# Reading a nanobody interface, substitution by substitution

The starting design is a 123-residue nanobody whose three CDR loops and framework sit against a helical face of the target, a PqqD family peptide modification chaperone from Pontixanthobacter (possibly one domain of it). All structures and binding outcomes here are computed, and none is measured.

Target: MSAIRKASGEFIETDVDDETIIVSLASGELFSVKETGLAIWKLIDGSRDRGQLITALSAAYSVDETEIAYDIDAFLTDAARAGLLA

Starting design: QVQLVETGGGLVQAGGSLRLSCVASGGTFDILRMGWFRQAPGKERDFVAGIIWSDGRTYYQDSVKGRFTISRDNAKNTVYLQMNSLKPEDTAVYYCKANPAFLENPNTLSDVWGRGTLVTVSS

Folding the sequences together gives this model.
């Protein structure tokens, strides 16, 4: 099982209203995550691989799995490039 | 601020083809993904096709696989939907959607939707 994990030592995060602010310790870049992106971010807790993320988000939003896979793959690609994933 | 404009809709007979375009313009926009959705009368808005901007991976709803092709032109910030073998069931307002990227701007912006373009497929 290749569970997806956050690079927890590589960033700090804090909740502000309906969003989470993430600061990369390596780059100093600041990100704001909300809506669908925040839902995906919260599901990445080290217990789920890609397929399990798709299943969990599909159940929560009652949305077609193809659309969910599209959302998740885009998010994971961007988060990995930002250095936020282990 | 980013603005999406769809073109290419119209009336076509079943079996025909149409090509939709969506141009993203205005402001700085680092896009994570772009895609097409549609809403038929009395139905919810449905995913049709999507493309991940960074690497070009494409995703298609099962009902359109083999008939529709999504593509992009990075230089023009444009996404296309080639629709072949159209059926009356494809009749809908087609919307373009874009999502901001994390890295290149503060990720405080909501997803961006176009105003839509009507596609009518007559039997």
């Amino acid at each position: 099982m290749s569970a997806i994990r956050k690079a927890s030592g590589e960033f700090i995060e804090t909740d502000v209203d309906d969003e989470t602010i993430i600061v990369s310790l390596a780059s100093g870049e600041l990100f704001s995550v909300k809506e669908t992106g925040l839902a995906i971010w919260k599901l990445i807790d080290g217990s789920r691989d890609r397929g399990q993320l798709i299943t969990a988000l599909s159940a929560a939003y009652s949305v077609d799995e193809t659309e969910i896979a599209y959302d998740i793959d885009a998010f994971l690609t961007d988060a990995a490039r930002a250095g936020l994933l282990a | 601020q980013v603005q999406l404009v769809e073109t290419g809709g119209g009336l076509v007979q079943a079996g025909g083809s149409l090509r939709l375009s969506c141009v993203a313009s205005g402001g700085t926009f680092d896009i994570l993904r772009m895609g097409w959705f549609r809403q038929a009368p009395g139905k919810e808005r449905d995913f049709v096709a999507g493309i991940i901007w960074s690497d070009g991976r494409t995703y298609y709803q099962d009902s359109v696989k083999g008939r529709f092709t999504i593509s992009r032109d990075n230089a023009k910030n444009t996404v296309y939907l080639q629709m072949n073998s159209l059926k009356p069931e494809d009749t809908a307002v087609y919307y373009c959607k874009a999502n901001p990227a994390f890295l290149e701007n503060p990720n405080t912006l909501s997803d961006v939707w176009g105003r839509g373009t009507l596609v009518t497929v007559s039997s």

Numbering is sequential along each chain, rather than following an antibody scheme. The binder's Arg33, Phe47, Ile52 and Tyr59 surround target Tyr70, while binder Arg33 and Arg57 form salt bridges with target Asp71 and Asp73, respectively. From CDR3, Phe102 and Leu103 reach target Phe75, Asp78 and Phe31. Each trial modifies the current lead, the best design so far, and is compared with it.

## Trial 1

Q: A colleague expects I52L, N107D and S110L together to weaken binding. Does the prediction agree?

A: Yes, predicted binding is far weaker. In CDR2, Leu52 keeps isoleucine's contacts with target Tyr70 and Asp73 and adds Ala74. CDR3 positions 107 and 110 have no consistent contact before or after, so the contacts leave this loss unexplained.

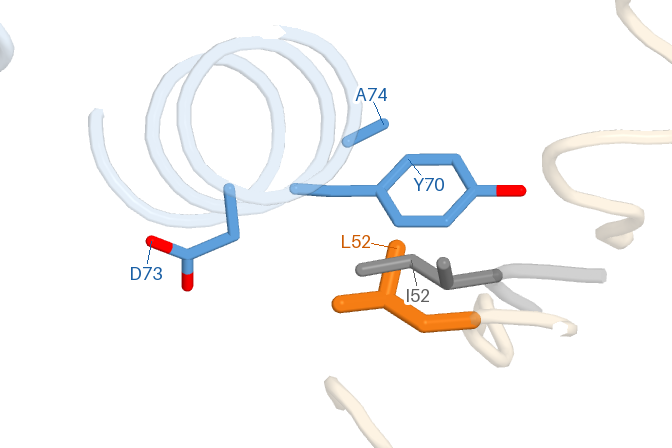
I52L beside target Tyr70, Asp73 and Ala74, with the old side chain gray, the new one orange and target residues blue. These views use one predicted model apiece and draw its polar contacts as dashes; some don't hold up in repeat predictions, and the text doesn't count them.

## Trial 2

Q: Does the R33K, A101S variant retain less predicted affinity than the current lead?

A: No, it holds more, and becomes the current lead. In CDR1, Lys33 preserves the salt bridge to target Asp71, though it no longer packs against that residue. In CDR3, Ser101 hydrogen-bonds to target Asp78, which alanine only grazed. That bond may help, but neither substitution is tested alone.

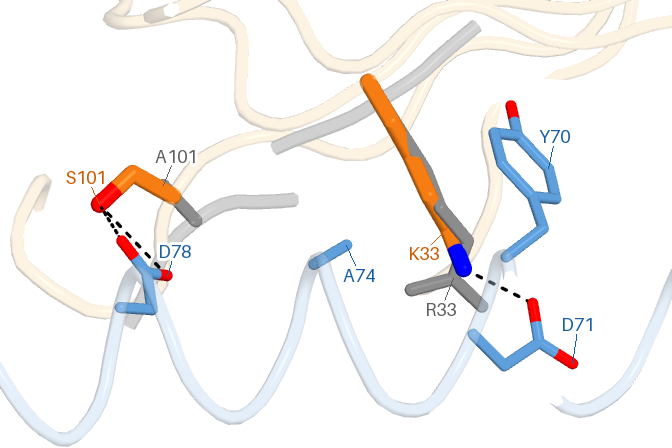
R33K and A101S with target Tyr70, Asp71, Ala74 and Asp78.

## Trial 3

Q: How is predicted binding affected by I52T with L103F?

A: Negatively. Phe103 exchanges leucine's contacts with target Arg81 and Ala82 for a broad, mostly hydrophobic pocket including Ile22, Val33, Trp41 and Phe75. However, the smaller, polar Thr52 loses isoleucine's packing against target Asp73 and Ala74, and binder Arg57 loses its hydrogen bond to target Thr77. These CDR2 losses may outweigh the new packing.

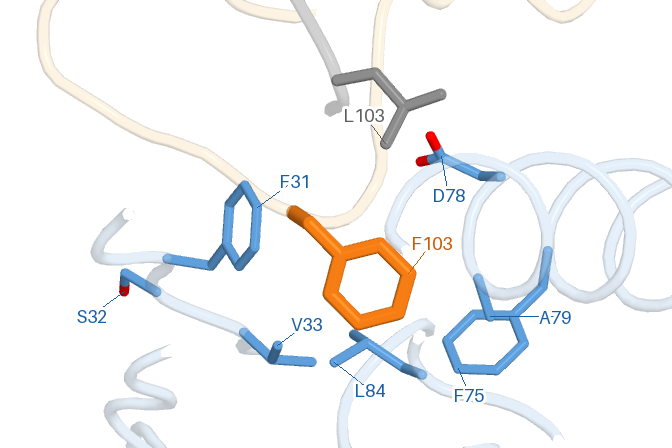
L103F among target Phe31, Val33, Phe75 and Leu84, with the old binder overlaid on the new pose.

## Trial 4

Q: Is a colleague right to expect poorer binding from G35D, Y59F and L103I?

A: Yes, the modelled loss is large. Ile103 reaches further into the hydrophobic pocket, and CDR1's Asp35 hydrogen-bonds to target Tyr70, which glycine hardly met. But CDR2's Phe59 lacks the hydroxyl that bonded to target Asp73. That loss, or a new charge in a confined spot, could be responsible.

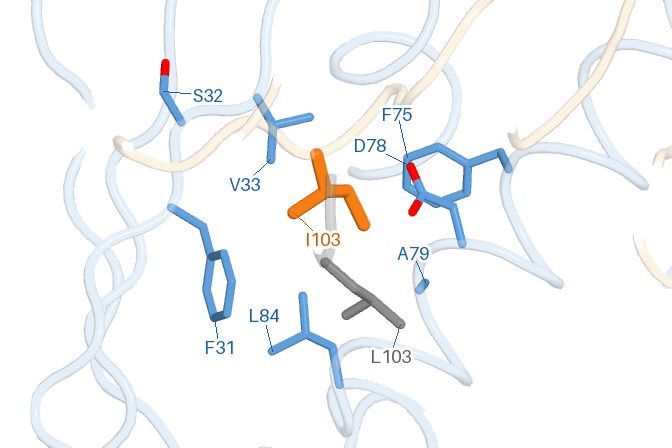
L103I among target Phe31, Val33, Phe75 and Asp78, with the old binder overlaid on the new pose.

## Trial 5

Q: Does the I52S, S54T variant keep less predicted affinity?

A: Yes, much less. Ser52 gives up the packing against target Asp73 and Ala74, and binder Arg57 again loses its bond to target Thr77. Position 54 only brushes that threonine either way, making the loss of nonpolar bulk at 52 the likelier cause.

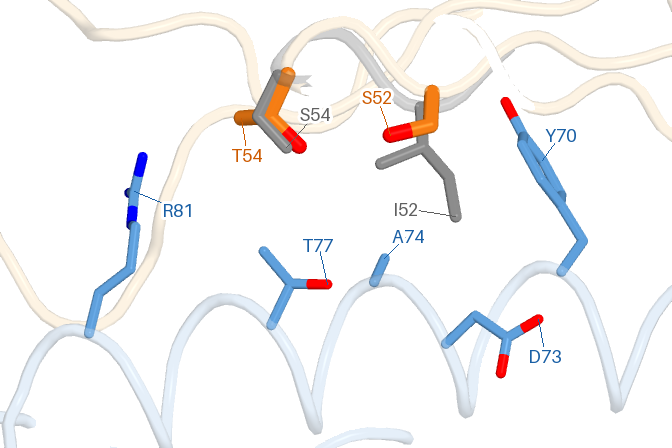
I52S and S54T with target Tyr70, Asp73, Ala74 and Thr77.

## Trial 6

Q: What do K33Y, G35L and Y59W do to predicted binding?

A: They weaken it greatly, and no reliable pose emerges. The substitutions remove the groups that bonded to target Asp71 and Asp73 and add bulk around target Tyr70. Crowding is plausible, but the new contacts are unknown.

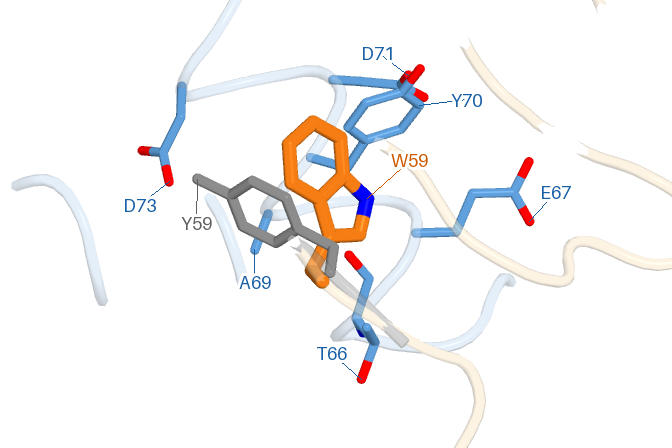
Y59W overlaid on the earlier pose, near target Thr66, Ala69, Tyr70 and Asp73.

## Trial 7

Q: A colleague suspects that K33V, I51F and P106S weaken binding. Is that the prediction?

A: Yes, by a wide margin. Val33 still meets target Tyr70 and Ala74 but cannot form lysine's salt bridge to Asp71, a plausible cost. CDR2 position 51 remains marginal, and CDR3's Ser106 loses proline's faint contact with target Leu30.

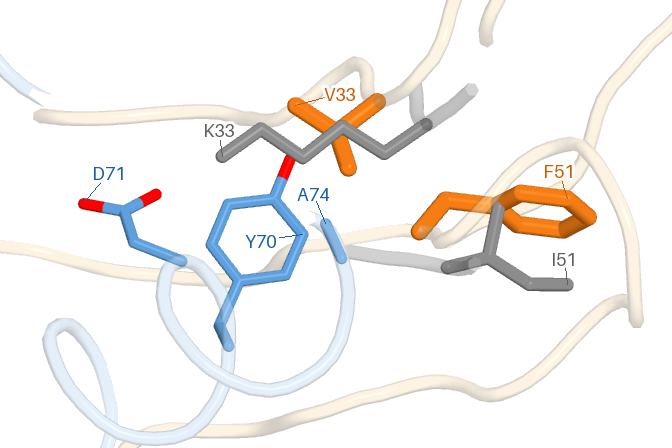
K33V and I51F with target Tyr70, Asp71 and Ala74.

## Trial 8

Q: Is less affinity predicted with I52V, R57D and F102I?

A: Yes, it retains less. Val52 loses contact with target Asp73. Asp57 forfeits arginine's bonds to target Asp73 and Thr77. Ile102 keeps the backbone hydrogen bond to target Asp78 but loses the ring's packing against Phe31, Phe75, Ala79 and Leu84. Any of these could contribute.

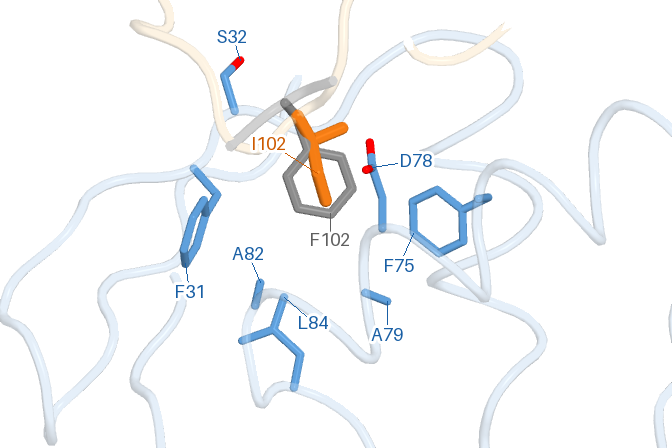
F102I near target Phe31, Phe75, Asp78 and Leu84.

## Trial 9

Q: How does predicted binding respond to G35F, S54Y and Y59H?

A: It falls sharply, leaving no trustworthy pose. Large rings replace small residues near target Tyr70 and Thr77, and the shorter histidine may not reach target Asp73 as tyrosine does. Their separate effects cannot be resolved.

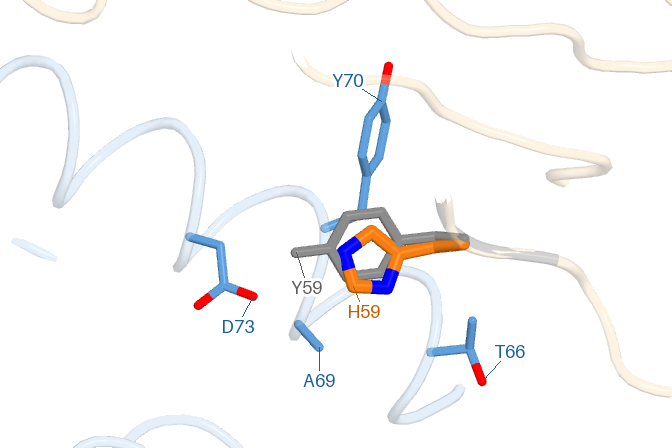
Y59H overlaid on the earlier pose, near target Thr66, Ala69, Tyr70 and Asp73.

## Trial 10

Q: Would a colleague be right that K33S with S101Y binds more poorly?

A: Yes, according to the prediction. Ser33 gains a hydrogen bond to target Tyr70 but loses the salt bridge to Asp71, while Tyr101 drops serine's bond to target Asp78. Extra packing elsewhere apparently does not compensate.

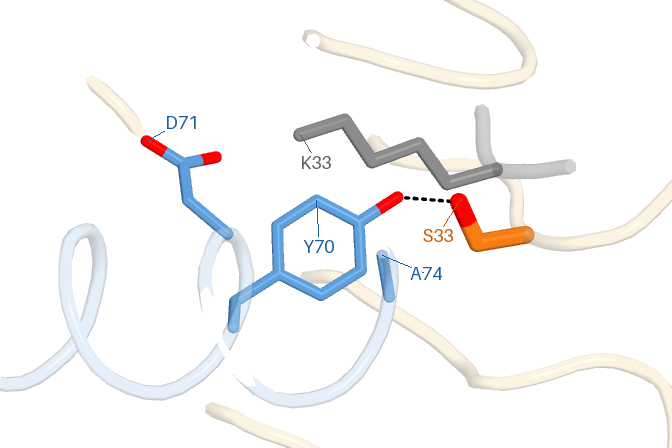
K33S with target Tyr70, Asp71 and Ala74.

## Trial 11

Q: Does I52V alone leave less predicted affinity?

A: Yes, it leaves less. Valine, one carbon smaller than isoleucine, still touches target Ala74 but no longer Asp73. Since leucine also appears in a weaker variant, this spot may need isoleucine's shape as well as its size.

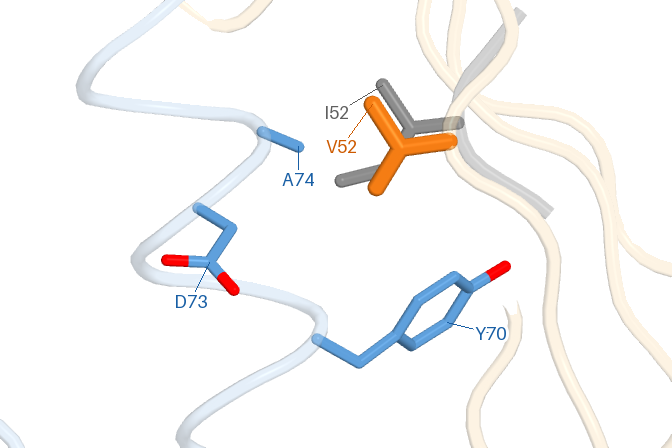
I52V with target Tyr70, Asp73 and Ala74.

## Trial 12

Q: How do G50D, R57K and S101G affect predicted binding?

A: Very negatively, and the pose becomes uncertain. CDR2's Asp50 introduces charge where glycine skimmed target Tyr70. Lys57 stays positive but may not span target Asp73 and Thr77 as arginine does, and Gly101 has no hydroxyl for target Asp78. These explanations remain tentative.

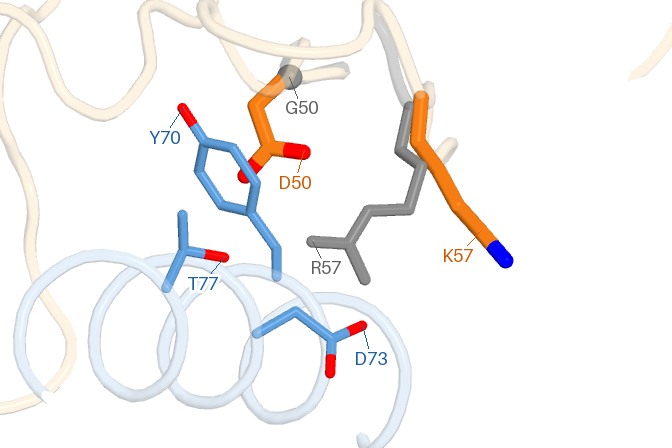
R57K and G50D overlaid on the earlier pose, near target Tyr70, Asp73 and Thr77.

## Trial 13

Q: A colleague thinks L32R, R57F and F102H reduce binding. Is that predicted?

A: Yes, severely, with no dependable pose. CDR1's Leu32, which rested against target Ala74 and Asp78, becomes charged. Position 57 loses the charge that paired with target Asp73, and 102 becomes more polar beside hydrophobic target residues. Each is a possible mismatch.

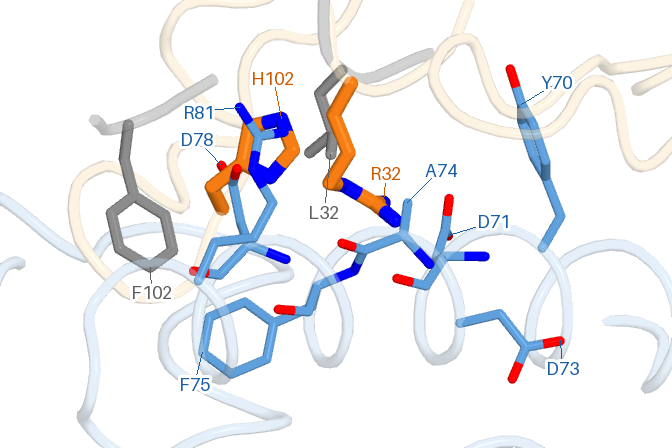
F102H and L32R overlaid on the earlier pose, near target Ala74, Phe75 and Asp78.

## Trial 14

Q: Does the K33R, L103F, L109P variant retain less predicted affinity?

A: No, it holds more, and replaces the current lead. Arg33 keeps the salt bridge and regains packing against target Asp71. CDR3's Pro109, like leucine, has no lasting contact. Phe103 fills the pocket formed by target Ile22, Phe31, Val33, Trp41, Phe75, Ala79 and Leu84, this time with binder Ile52 intact. Burying the ring is a likely benefit, though it is not isolated.

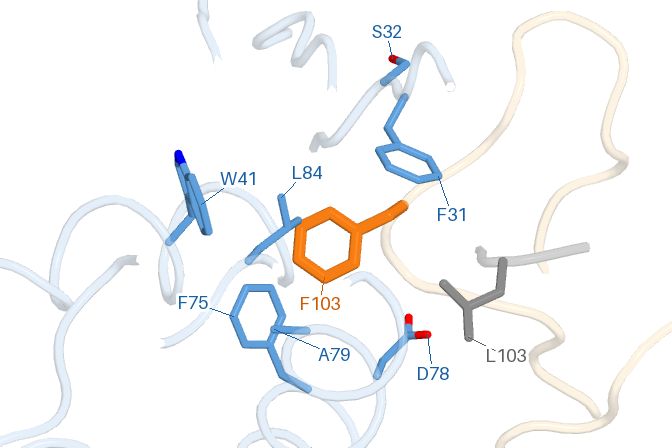
L103F among target Phe31, Trp41, Phe75 and Leu84, with the old binder overlaid on the new pose.

## Trial 15

Q: How is predicted binding affected by R33K, Y59F and F103W?

A: It drops steeply. Trp103 sits outside the pocket, merely skimming target Leu30, Phe31 and Ser32, which suggests it is too large. Phe59 also loses the hydrogen bond to target Asp73, while Lys33 keeps its salt bridge. The blame may be shared.

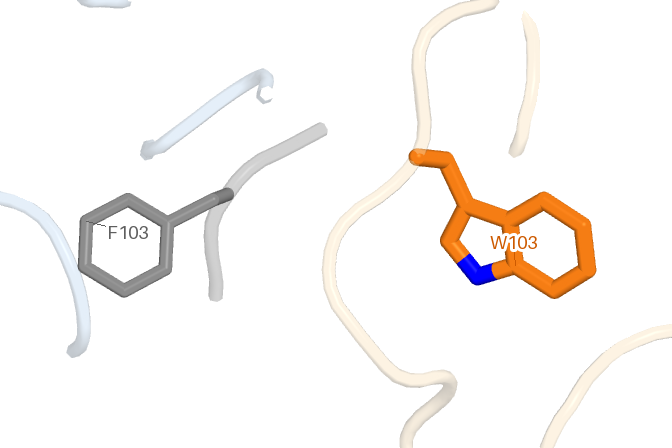
F103W with the old binder overlaid on the new pose and no target residue close enough to draw.

## Trial 16

Q: Is a colleague right to expect weaker binding from T28D?

A: No, predicted binding is comparable, and the current lead stays. This CDR1 position makes no regular target contact as either residue, although binder Phe102 stops packing against target Asp78.

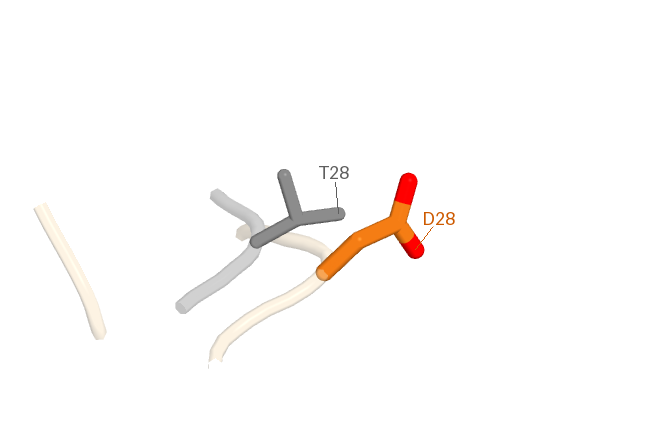
T28D, with no target residue close enough to draw.

## Trial 17

Q: Does F102R leave less predicted affinity?

A: Yes, far less. Arg102 keeps the backbone bond to target Asp78 and gains a hydrogen bond to the backbone of target Ser32, but loses the ring's packing against Gly37, Ala74 and Phe75. Binder Phe103 also loses target Ile22 and Trp41, and binder Glu104 loses its backbone bond with target Ser32. A charged side chain seems to unsettle this hydrophobic region.

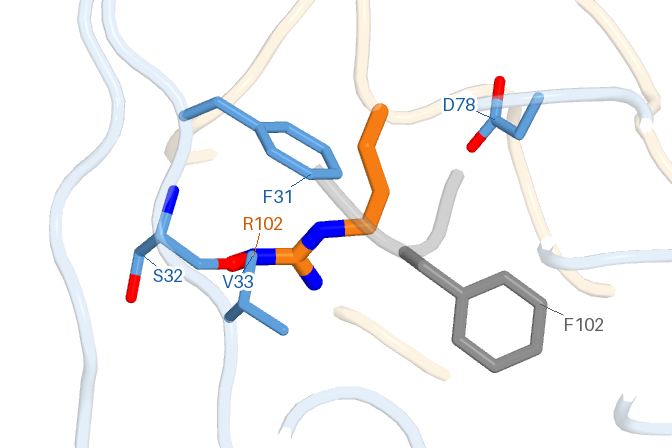
F102R near target Phe31, Ser32, Val33 and Asp78, with the old binder overlaid on the new pose.

## Trial 18

Q: How is predicted binding affected by P100V?

A: Positively, and this variant becomes the current lead. In CDR3, proline scarcely reaches target Arg81, whereas Val100 forms a backbone hydrogen bond with it. Releasing proline's ring constraint may let the loop settle into that position.

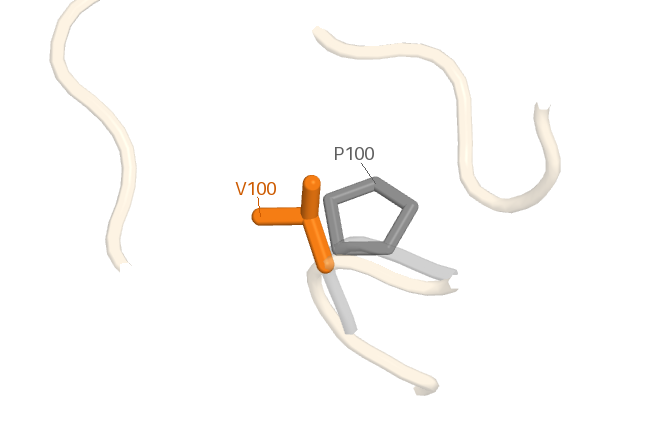
P100V, with no target residue close enough to draw.

## Trial 19

Q: A colleague expects F103Y to weaken binding. Does the prediction agree?

A: Yes, the modelled loss is large. Tyr103 leaves the pocket, the pose shifts, and binder Leu32 loses target Ala74, Thr77 and Asp78. The added hydroxyl probably finds neither room nor a partner in that hydrophobic site.

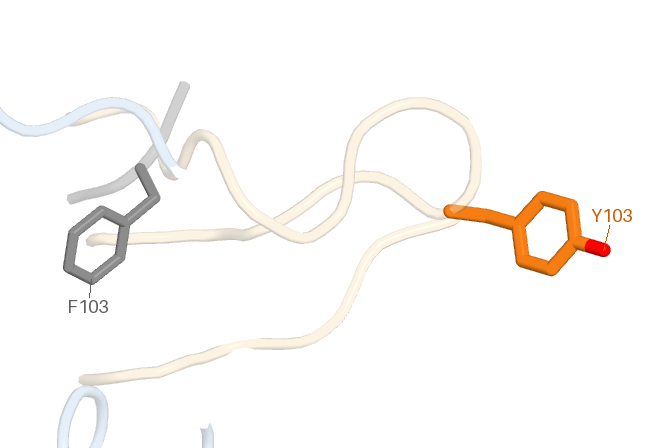
F103Y with the old binder overlaid on the new pose and no target residue close enough to draw.

## What this target wants from a binder

The best design comes from trial 18 and is predicted to bind far better than the start, with a confidently modelled interface. It carries P100V, A101S, L103F and L109P, with position 33 restored to arginine.

Final design: QVQLVETGGGLVQAGGSLRLSCVASGGTFDILRMGWFRQAPGKERDFVAGIIWSDGRTYYQDSVKGRFTISRDNAKNTVYLQMNSLKPEDTAVYYCKANVSFFENPNTPSDVWGRGTLVTVSS

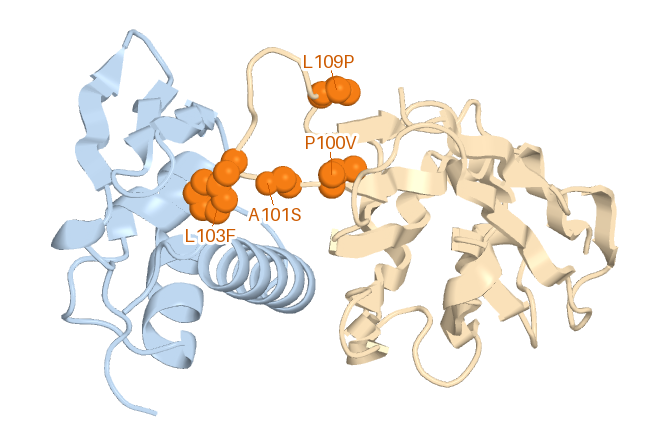
The final complex, with the target pale blue, the binder pale orange and side chains that differ from the start shown as orange spheres.

In CDR3, the predictions favor phenylalanine at both 102 and 103, the first against target Phe75 and the second deep in the pocket beside target Trp41. Ser101 offers a hydroxyl to target Asp78, and Val100 allows a backbone bond to target Arg81.

Along the target's acidic helix, they favor positive residues at binder positions 33 and 57, paired with target Asp71 and Asp73, respectively. Isoleucine is preferred at 52 for close packing, and tyrosine at 59 for its bond to target Asp73. The support for positions 33, 57, 59 and 101 comes only from combined substitutions.

The predictions argue against shrinking Ile52, putting arginine at 102, or adding a hydroxyl at 103. Less certainly, they disfavor tryptophan at 103 and bulk or charge at binder Gly35 and Gly50, which lie beside target Tyr70.